# Shaping a minibinder against Aim19

A tryptophan, with its broad aromatic ring and hydrogen-bonding nitrogen, sits amid a largely helical site on the fungal target, Altered inheritance of mitochondria protein 19 (Aim19).

Target sequence: MTTENTTQAVLDKLACSPYPSWVVSAMCAFAMPLSLRRLPGVPSFIQTPSFAAIFGGAGYVTSCGDYENGAGIATAWSITYLVLNVNKALRSKRPIPILMLTTVAGNGFIYGQKYFREYFA

Starting binder, 79 residues: MIQEELIRIAFELNEMIWKRMMEKMEKELKEAEEKLKMPKDGKEKKEAEHNVIKYKPLLPILKEFYPISKYLFKIIVLN

The two are predicted to dock like this:
Amino acid sequence: MTTENTTQAVLDKLACSPYPSWVVSAMCAFAMPLSLRRLPGVPSFIQTPSFAAIFGGAGYVTSCGDYENGAGIATAWSITYLVLNVNKALRSKRPIPILMLTTVAGNGFIYGQKYFREYFA
Amino acid sequence: MIQEELIRIAFELNEMIWKRMMEKMEKELKEAEEKLKMPKDGKEKKEAEHNVIKYKPLLPILKEFYPISKYLFKIIVLN
Repeated sequence: MTTENTTQAVLDKLACSPYPSWVVSAMCAFAMPLSLRRLPGVPSFIQTPSFAAIFGGAGYVTSCGDYENGAGIATAWSITYLVLNVNKALRSKRPIPILMLTTVAGNGFIYGQKYFREYFA
Repeated sequence: MIQEELIRIAFELNEMIWKRMMEKMEKELKEAEEKLKMPKDGKEKKEAEHNVIKYKPLLPILKEFYPISKYLFKIIVLN
């Protein structure tokens, strides 16, 4: 029980931090040149800056102290990214799209567990 | 066919979260602004000022991002 509470405390601290959202935002911005080269599995050039702006904004909301709404934004858009890009990234069998997918999935898990626990509590 | 249903579900979930977020922020901002007009004590005034400072700049930013979110979905569907 205590060990599980320690893990949960780390997840909650990350969910109250803007840094996971900003890491994803930076990743999307870094992927923009790859989108221009039309690499398989990478989101389009329009999608990458849009996701970068959205996750940057979610981090900003979290940094202002509104952890619930920041987590909601991050969760919703992480789910959207996964739904739209999971098949593309997995079919590509390339490490960069899969890493992007994994990073977004982790981000969605961190903020989703916080958001849905408050939603149901 | 299955892909199209998943995209529709993701769109509806996004709209639901967005509407809930906007309604909560508007409600809390409105309550804080009303408390600033007729504060009952100094503690209530400070709490209302804090909420206005927190939500007043966020609300227009989120309203600007909402059309971008819908536009992004349309582009993804076409792609």

Every structure and binding outcome here comes from computation, not measurement.

## Met21 to Gly, Leu58 to Gln and Leu72 to Val

This variant is predicted to bind better than the start, which has no reliable docking arrangement. On helix 2, Gln58 hydrogen-bonds to the backbone of target Cys64 and rests against Asp66, while Val72 meets target Ser50, Ile54 and Trp77. Gly21, on helix 1, grazes target Asn69. Their contributions cannot be separated, and all three enter the running best.

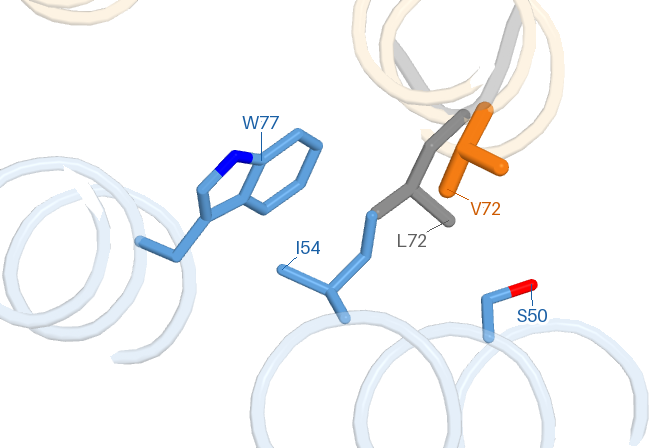
Leu72 to Val beside target Ser50, Ile54 and Trp77, with the old binder overlaid on the new pose (old side chain gray, new orange, target blue). Here and below, any dashes link polar atoms that lie close in one sampled model; a bond that most other predictions lack is treated as absent in the text.

## Gln58 to Tyr and Phe65 to Ile

Predicted affinity declines from the running best, and the pose becomes uncertain. Phe65 had covered target Ile54, Gly57, Val61 and Ile73. A branched isoleucine may fit this hydrophobic patch less well than a flat ring, though losing the Gln58 amide could also matter.

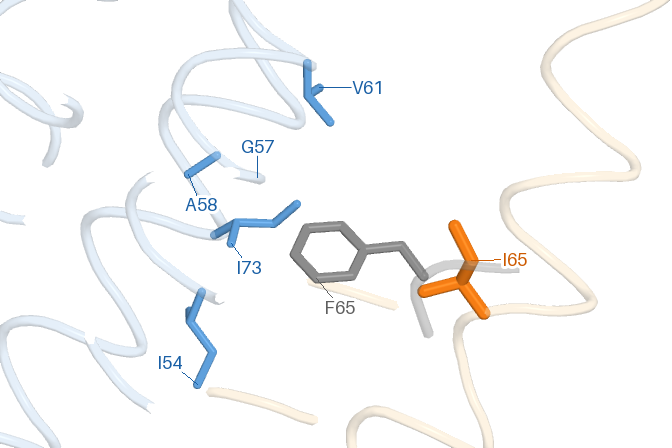
Phe65 to Ile beside target Ile54, Gly57, Val61 and Ile73.

## Leu13 to Trp and Arg20 to Glu

With these helix 1 substitutions, modelled binding is far weaker, with no dependable pose. Leu13 had touched target Ile79, while Arg20 had formed a salt bridge with target Glu68, hydrogen-bonded to Tyr115 and leaned on Tyr119. Charge repulsion from glutamate and crowding by tryptophan are both plausible causes.

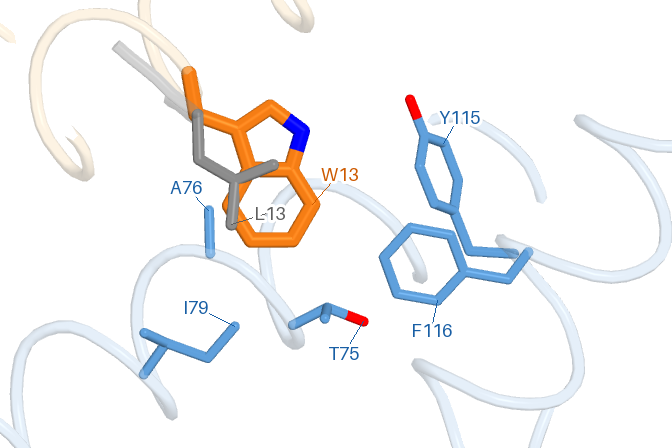
Leu13 to Trp beside target Ala76, Ile79 and Phe116.

## Lys24 to Asn

The Asn24 variant is predicted to bind worse and cannot be placed confidently. Lys24, on helix 1, had also paired with target Glu68. Asparagine is shorter and neutral, so this lone substitution suggests that the salt bridge matters.

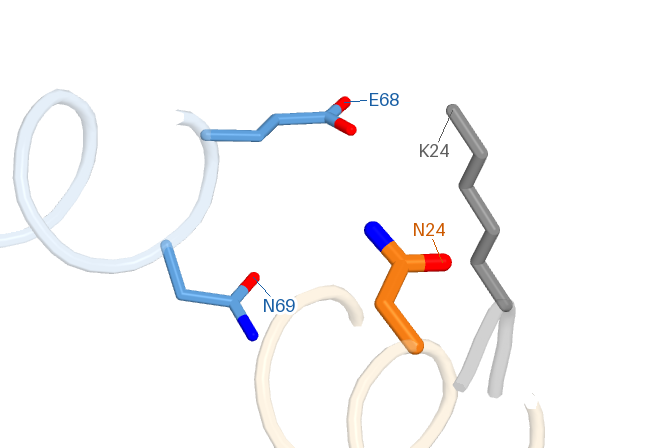
Lys24 to Asn beside target Glu68 and Asn69.

## Asn14 to His

Predicted affinity improves on the running best. Asn14, on helix 1, had hydrogen-bonded to target Trp77 and Thr80. Histidine keeps the Thr80 bond, bonds to the backbone of target Ala76 and lies against Ala76 and Trp77. Its ring seems to supply both polarity and packing surface, and His14 is carried forward.

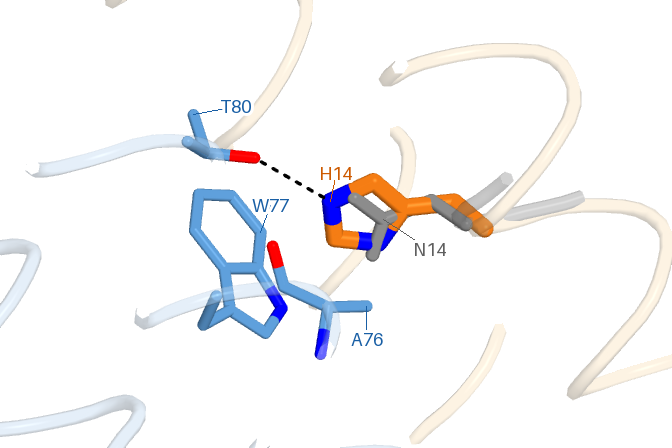
Asn14 to His beside target Ala76, Trp77 and Thr80.

## Gly21 to His and Gln58 to Ser

With this pair, the binder is expected to bind far less tightly, and its placement is unresolved. Histidine may not fit where Gly21 approaches target Asn69, and serine may be too short to reach the backbone of target Cys64.

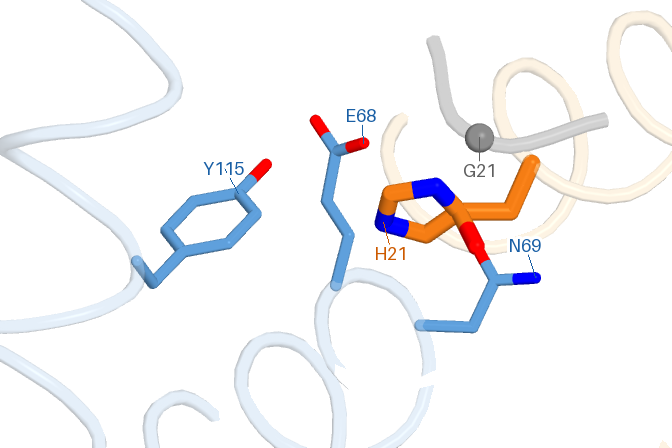
Gly21 to His beside target Glu68, Asn69 and Tyr115.

## Leu6 to Asn and Gly21 to Gln

This variant is predicted to bind far worse and lacks a reliable pose. Asparagine puts a polar group where Leu6, on helix 1, had met hydrophobic target Val83. Glutamine adds bulk near target Asn69, and either change could be responsible.

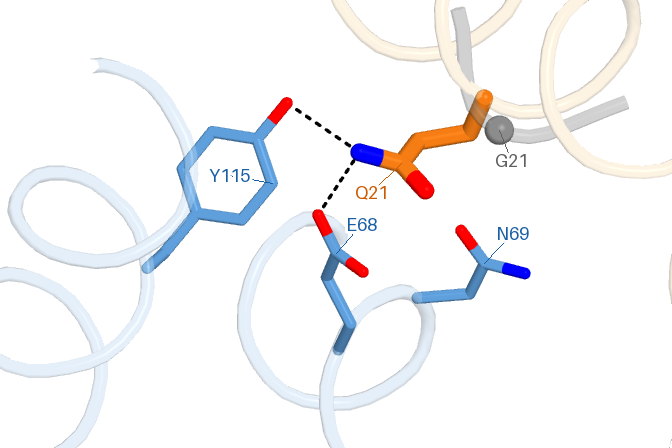
Gly21 to Gln beside target Glu68, Asn69 and Tyr115.

## Arg20 to Gln and Phe65 to Pro

Computed affinity falls steeply, and no convincing pose emerges. Glutamine lacks the charge that paired Arg20 with target Glu68. Proline removes the ring from the hydrophobic patch and, having no backbone NH, may also distort helix 2.

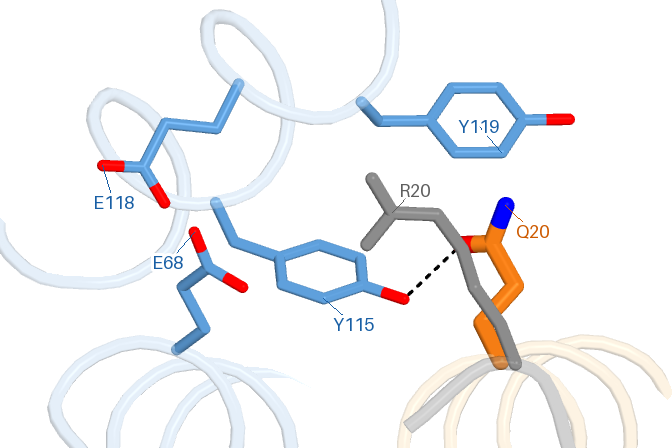
Arg20 to Gln beside target Glu68, Tyr115 and Tyr119.

## Ile7 to Leu and Arg20 to Leu

With these helix 1 leucines, modelled binding is weaker. Leu7 keeps the contact with target Leu84 and adds Val83. Leu20 still lies against target Tyr119 but cannot pair with Glu68, suggesting that packing does only part of arginine's job.

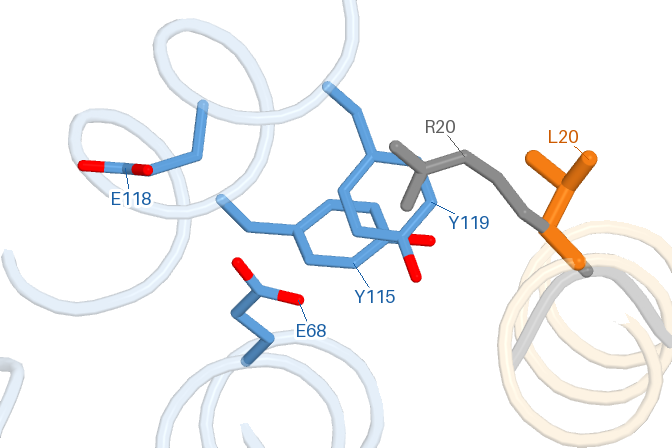
Arg20 to Leu beside target Glu68, Tyr115 and Tyr119.

## Leu13 to Asn, Arg20 to Asn and Gly21 to Gln

This variant is predicted to bind far worse, with no trustworthy pose. It gives up the leucine now resting on target Ala76 and Phe116 and the arginine paired with Glu68, while enlarging binder position 21. Each change may contribute.

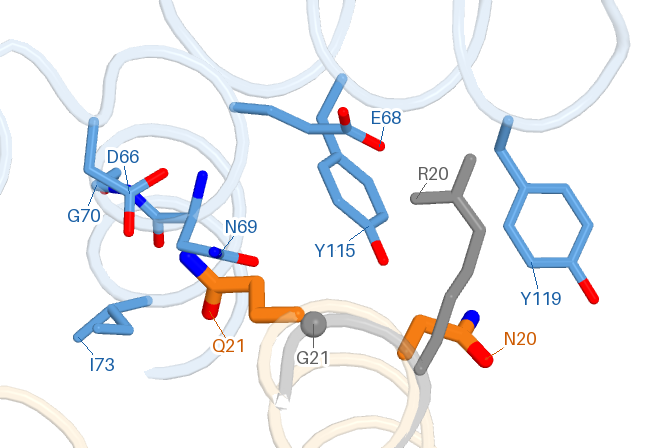
Arg20 to Asn and Gly21 to Gln, overlaid on the earlier pose, beside target Glu68, Asn69, Tyr115 and Tyr119.

## Leu6 to Ser and Ile17 to Met

Predicted affinity drops below the running best. On helix 1, Ser6 still touches target Val83, and Met17 retains target Gly72 and Tyr115. Binder Met16 loses its contact with target Tyr119, but the contacts otherwise offer little explanation.

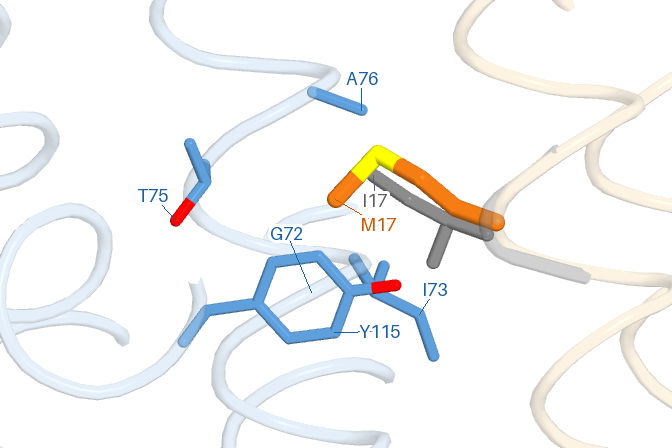
Ile17 to Met beside target Gly72, Ala76 and Tyr115.

## Pro57 to His and Ile61 to Val

With these helix 2 substitutions, the binder is predicted to bind far more tightly. His57 brushes target Cys64, whereas proline had no consistent contact. Binder Val61 keeps target Tyr60 but loses Cys64. These small shifts do not explain so large a gain, although replacing proline might steady the helix. Both substitutions are kept.

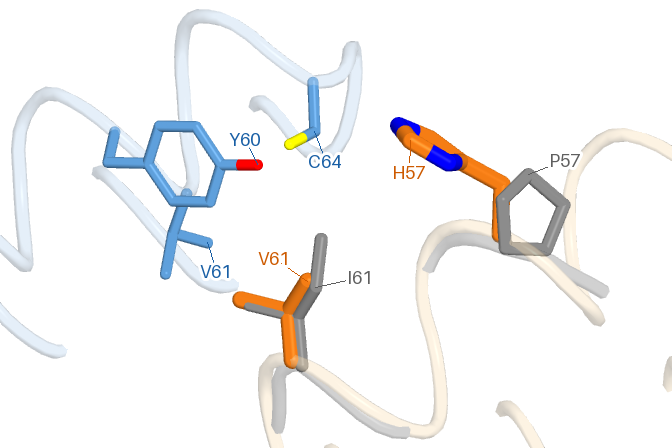
Pro57 to His and Ile61 to Val beside target Tyr60, Val61 and Cys64.

## Gln58 to Tyr and Phe65 to Tyr

The double tyrosine variant is predicted to bind far worse. Tyr58 trades the backbone bond to target Cys64 for a hydrogen bond to Asp66. Tyr65 loses most of phenylalanine's packing, only skimming target Ile73 and Trp77. Its hydroxyl may be costly to bury, though that effect is not isolated.

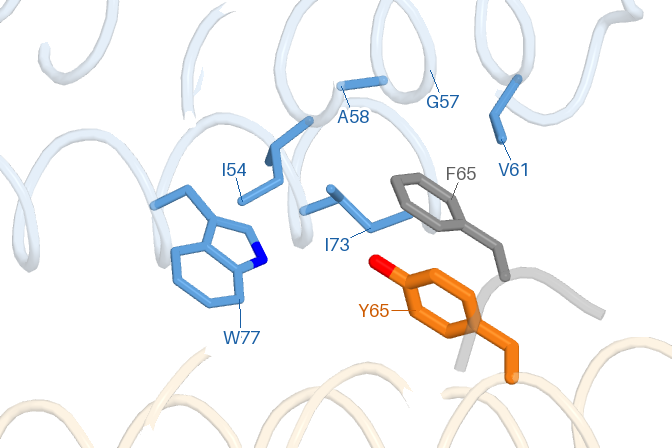
Phe65 to Tyr beside target Ile54, Gly57, Val61, Ile73 and Trp77.

## Ser69 to Trp

Computed affinity declines sharply. Ser69, on helix 2, had hydrogen-bonded to target Trp77, whereas Trp69 finds no stable partner. The bonds from binder Arg20 to target Tyr115 and binder Gln58 to target Cys64 also disappear. Helix 1 gains some packing, so the bulky ring may be shifting the whole binder.

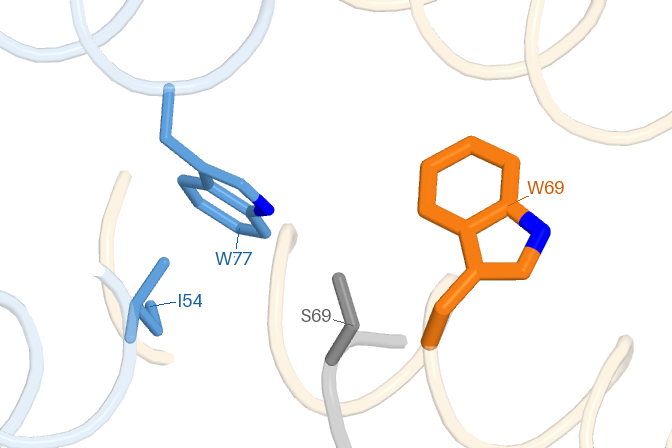
Ser69 to Trp beside target Ile54 and Trp77.

## Met25 to Lys and Ile76 to Val

With this pair, modelled binding is tighter. On helix 1, Met25 had only grazed target Asp66 and Asn69, while lysine forms a salt bridge with Asp66. On helix 2, Val76 keeps target Gln47, Phe51 and Leu84, exchanges Ser50 for Trp77, and bonds through its backbone to Gln47. The backbone of binder Asn79 also gains a bond to target Ser44. Charge pairing and closer seating may both help, and both substitutions are kept.

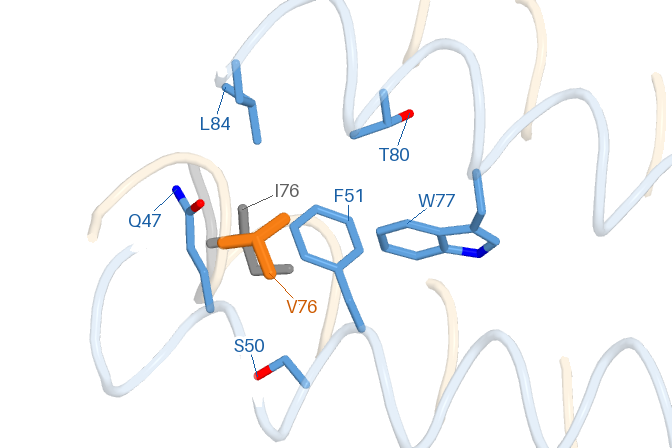
Ile76 to Val beside target Gln47, Phe51, Trp77 and Leu84.

## Gln58 to Arg, Val61 to Glu and Val72 to Leu

This variant is predicted to bind far worse. Arg58 loses hold of target Cys64 and Asp66, and Glu61 of target Tyr60. Leu72 retains target Ile54 and Trp77, but binder Phe65 loses target Ile54 and Gly57. Together, the substitutions seem to loosen helix 2 from the surface.

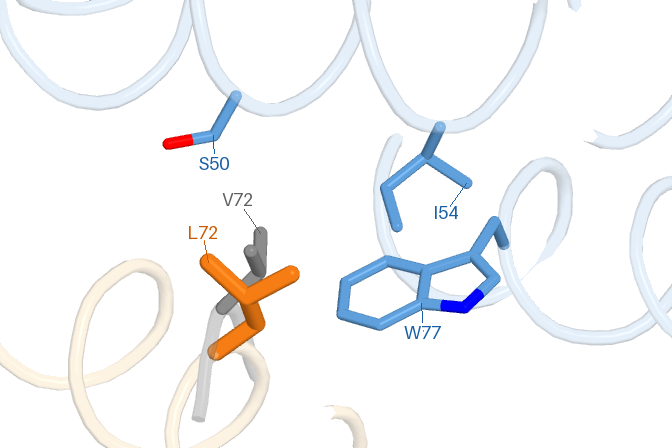
Val72 to Leu beside target Ser50, Ile54 and Trp77.

## What the target wants

The overall best design carries Asn14 to His, Met21 to Gly, Met25 to Lys, Pro57 to His, Leu58 to Gln, Ile61 to Val, Leu72 to Val and Ile76 to Val. It has a confidently modelled interface and is predicted to bind far better than the start.

Final sequence: MIQEELIRIAFELHEMIWKRGMEKKEKELKEAEEKLKMPKDGKEKKEAEHNVIKYKHQLPVLKEFYPISKYVFKIVVLN

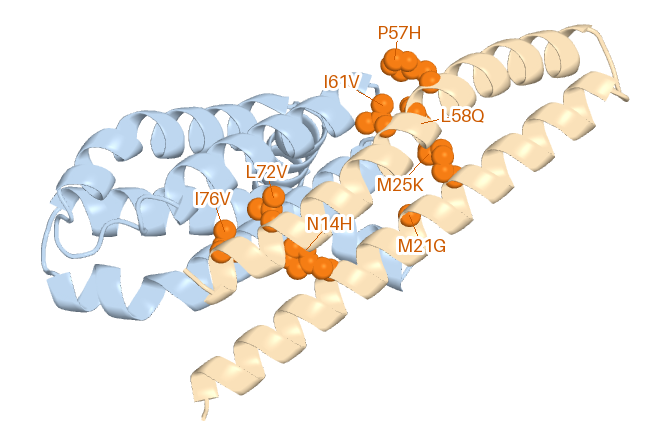
The final complex, with the target pale blue, the binder pale orange and side chains that differ from the start as orange spheres.

The predictions favor two helices that surround target Trp77. On the binder, a hydrogen-bonding ring suits position 14 and a small hydroxyl suits 69, with hydrophobic Val72, Phe73 and Val76 alongside. Phe65 covers the patch around target Ile54 and Ile73, while Leu6 and Ile7 meet target Val83 and Leu84.

At the acidic edge, they favor positive side chains at binder positions 20, 24 and 25, facing target Glu68 and Asp66. Nearby, they favor Gly21, an amide at 58 that reaches the target backbone, and the pairing of His57 with Val61.

They argue against removing those positive charges, adding bulk at 21 or 69, and replacing Gln58 or Phe65. Only positions 14, 24 and 69 are tested alone, so the other preferences are more tentative.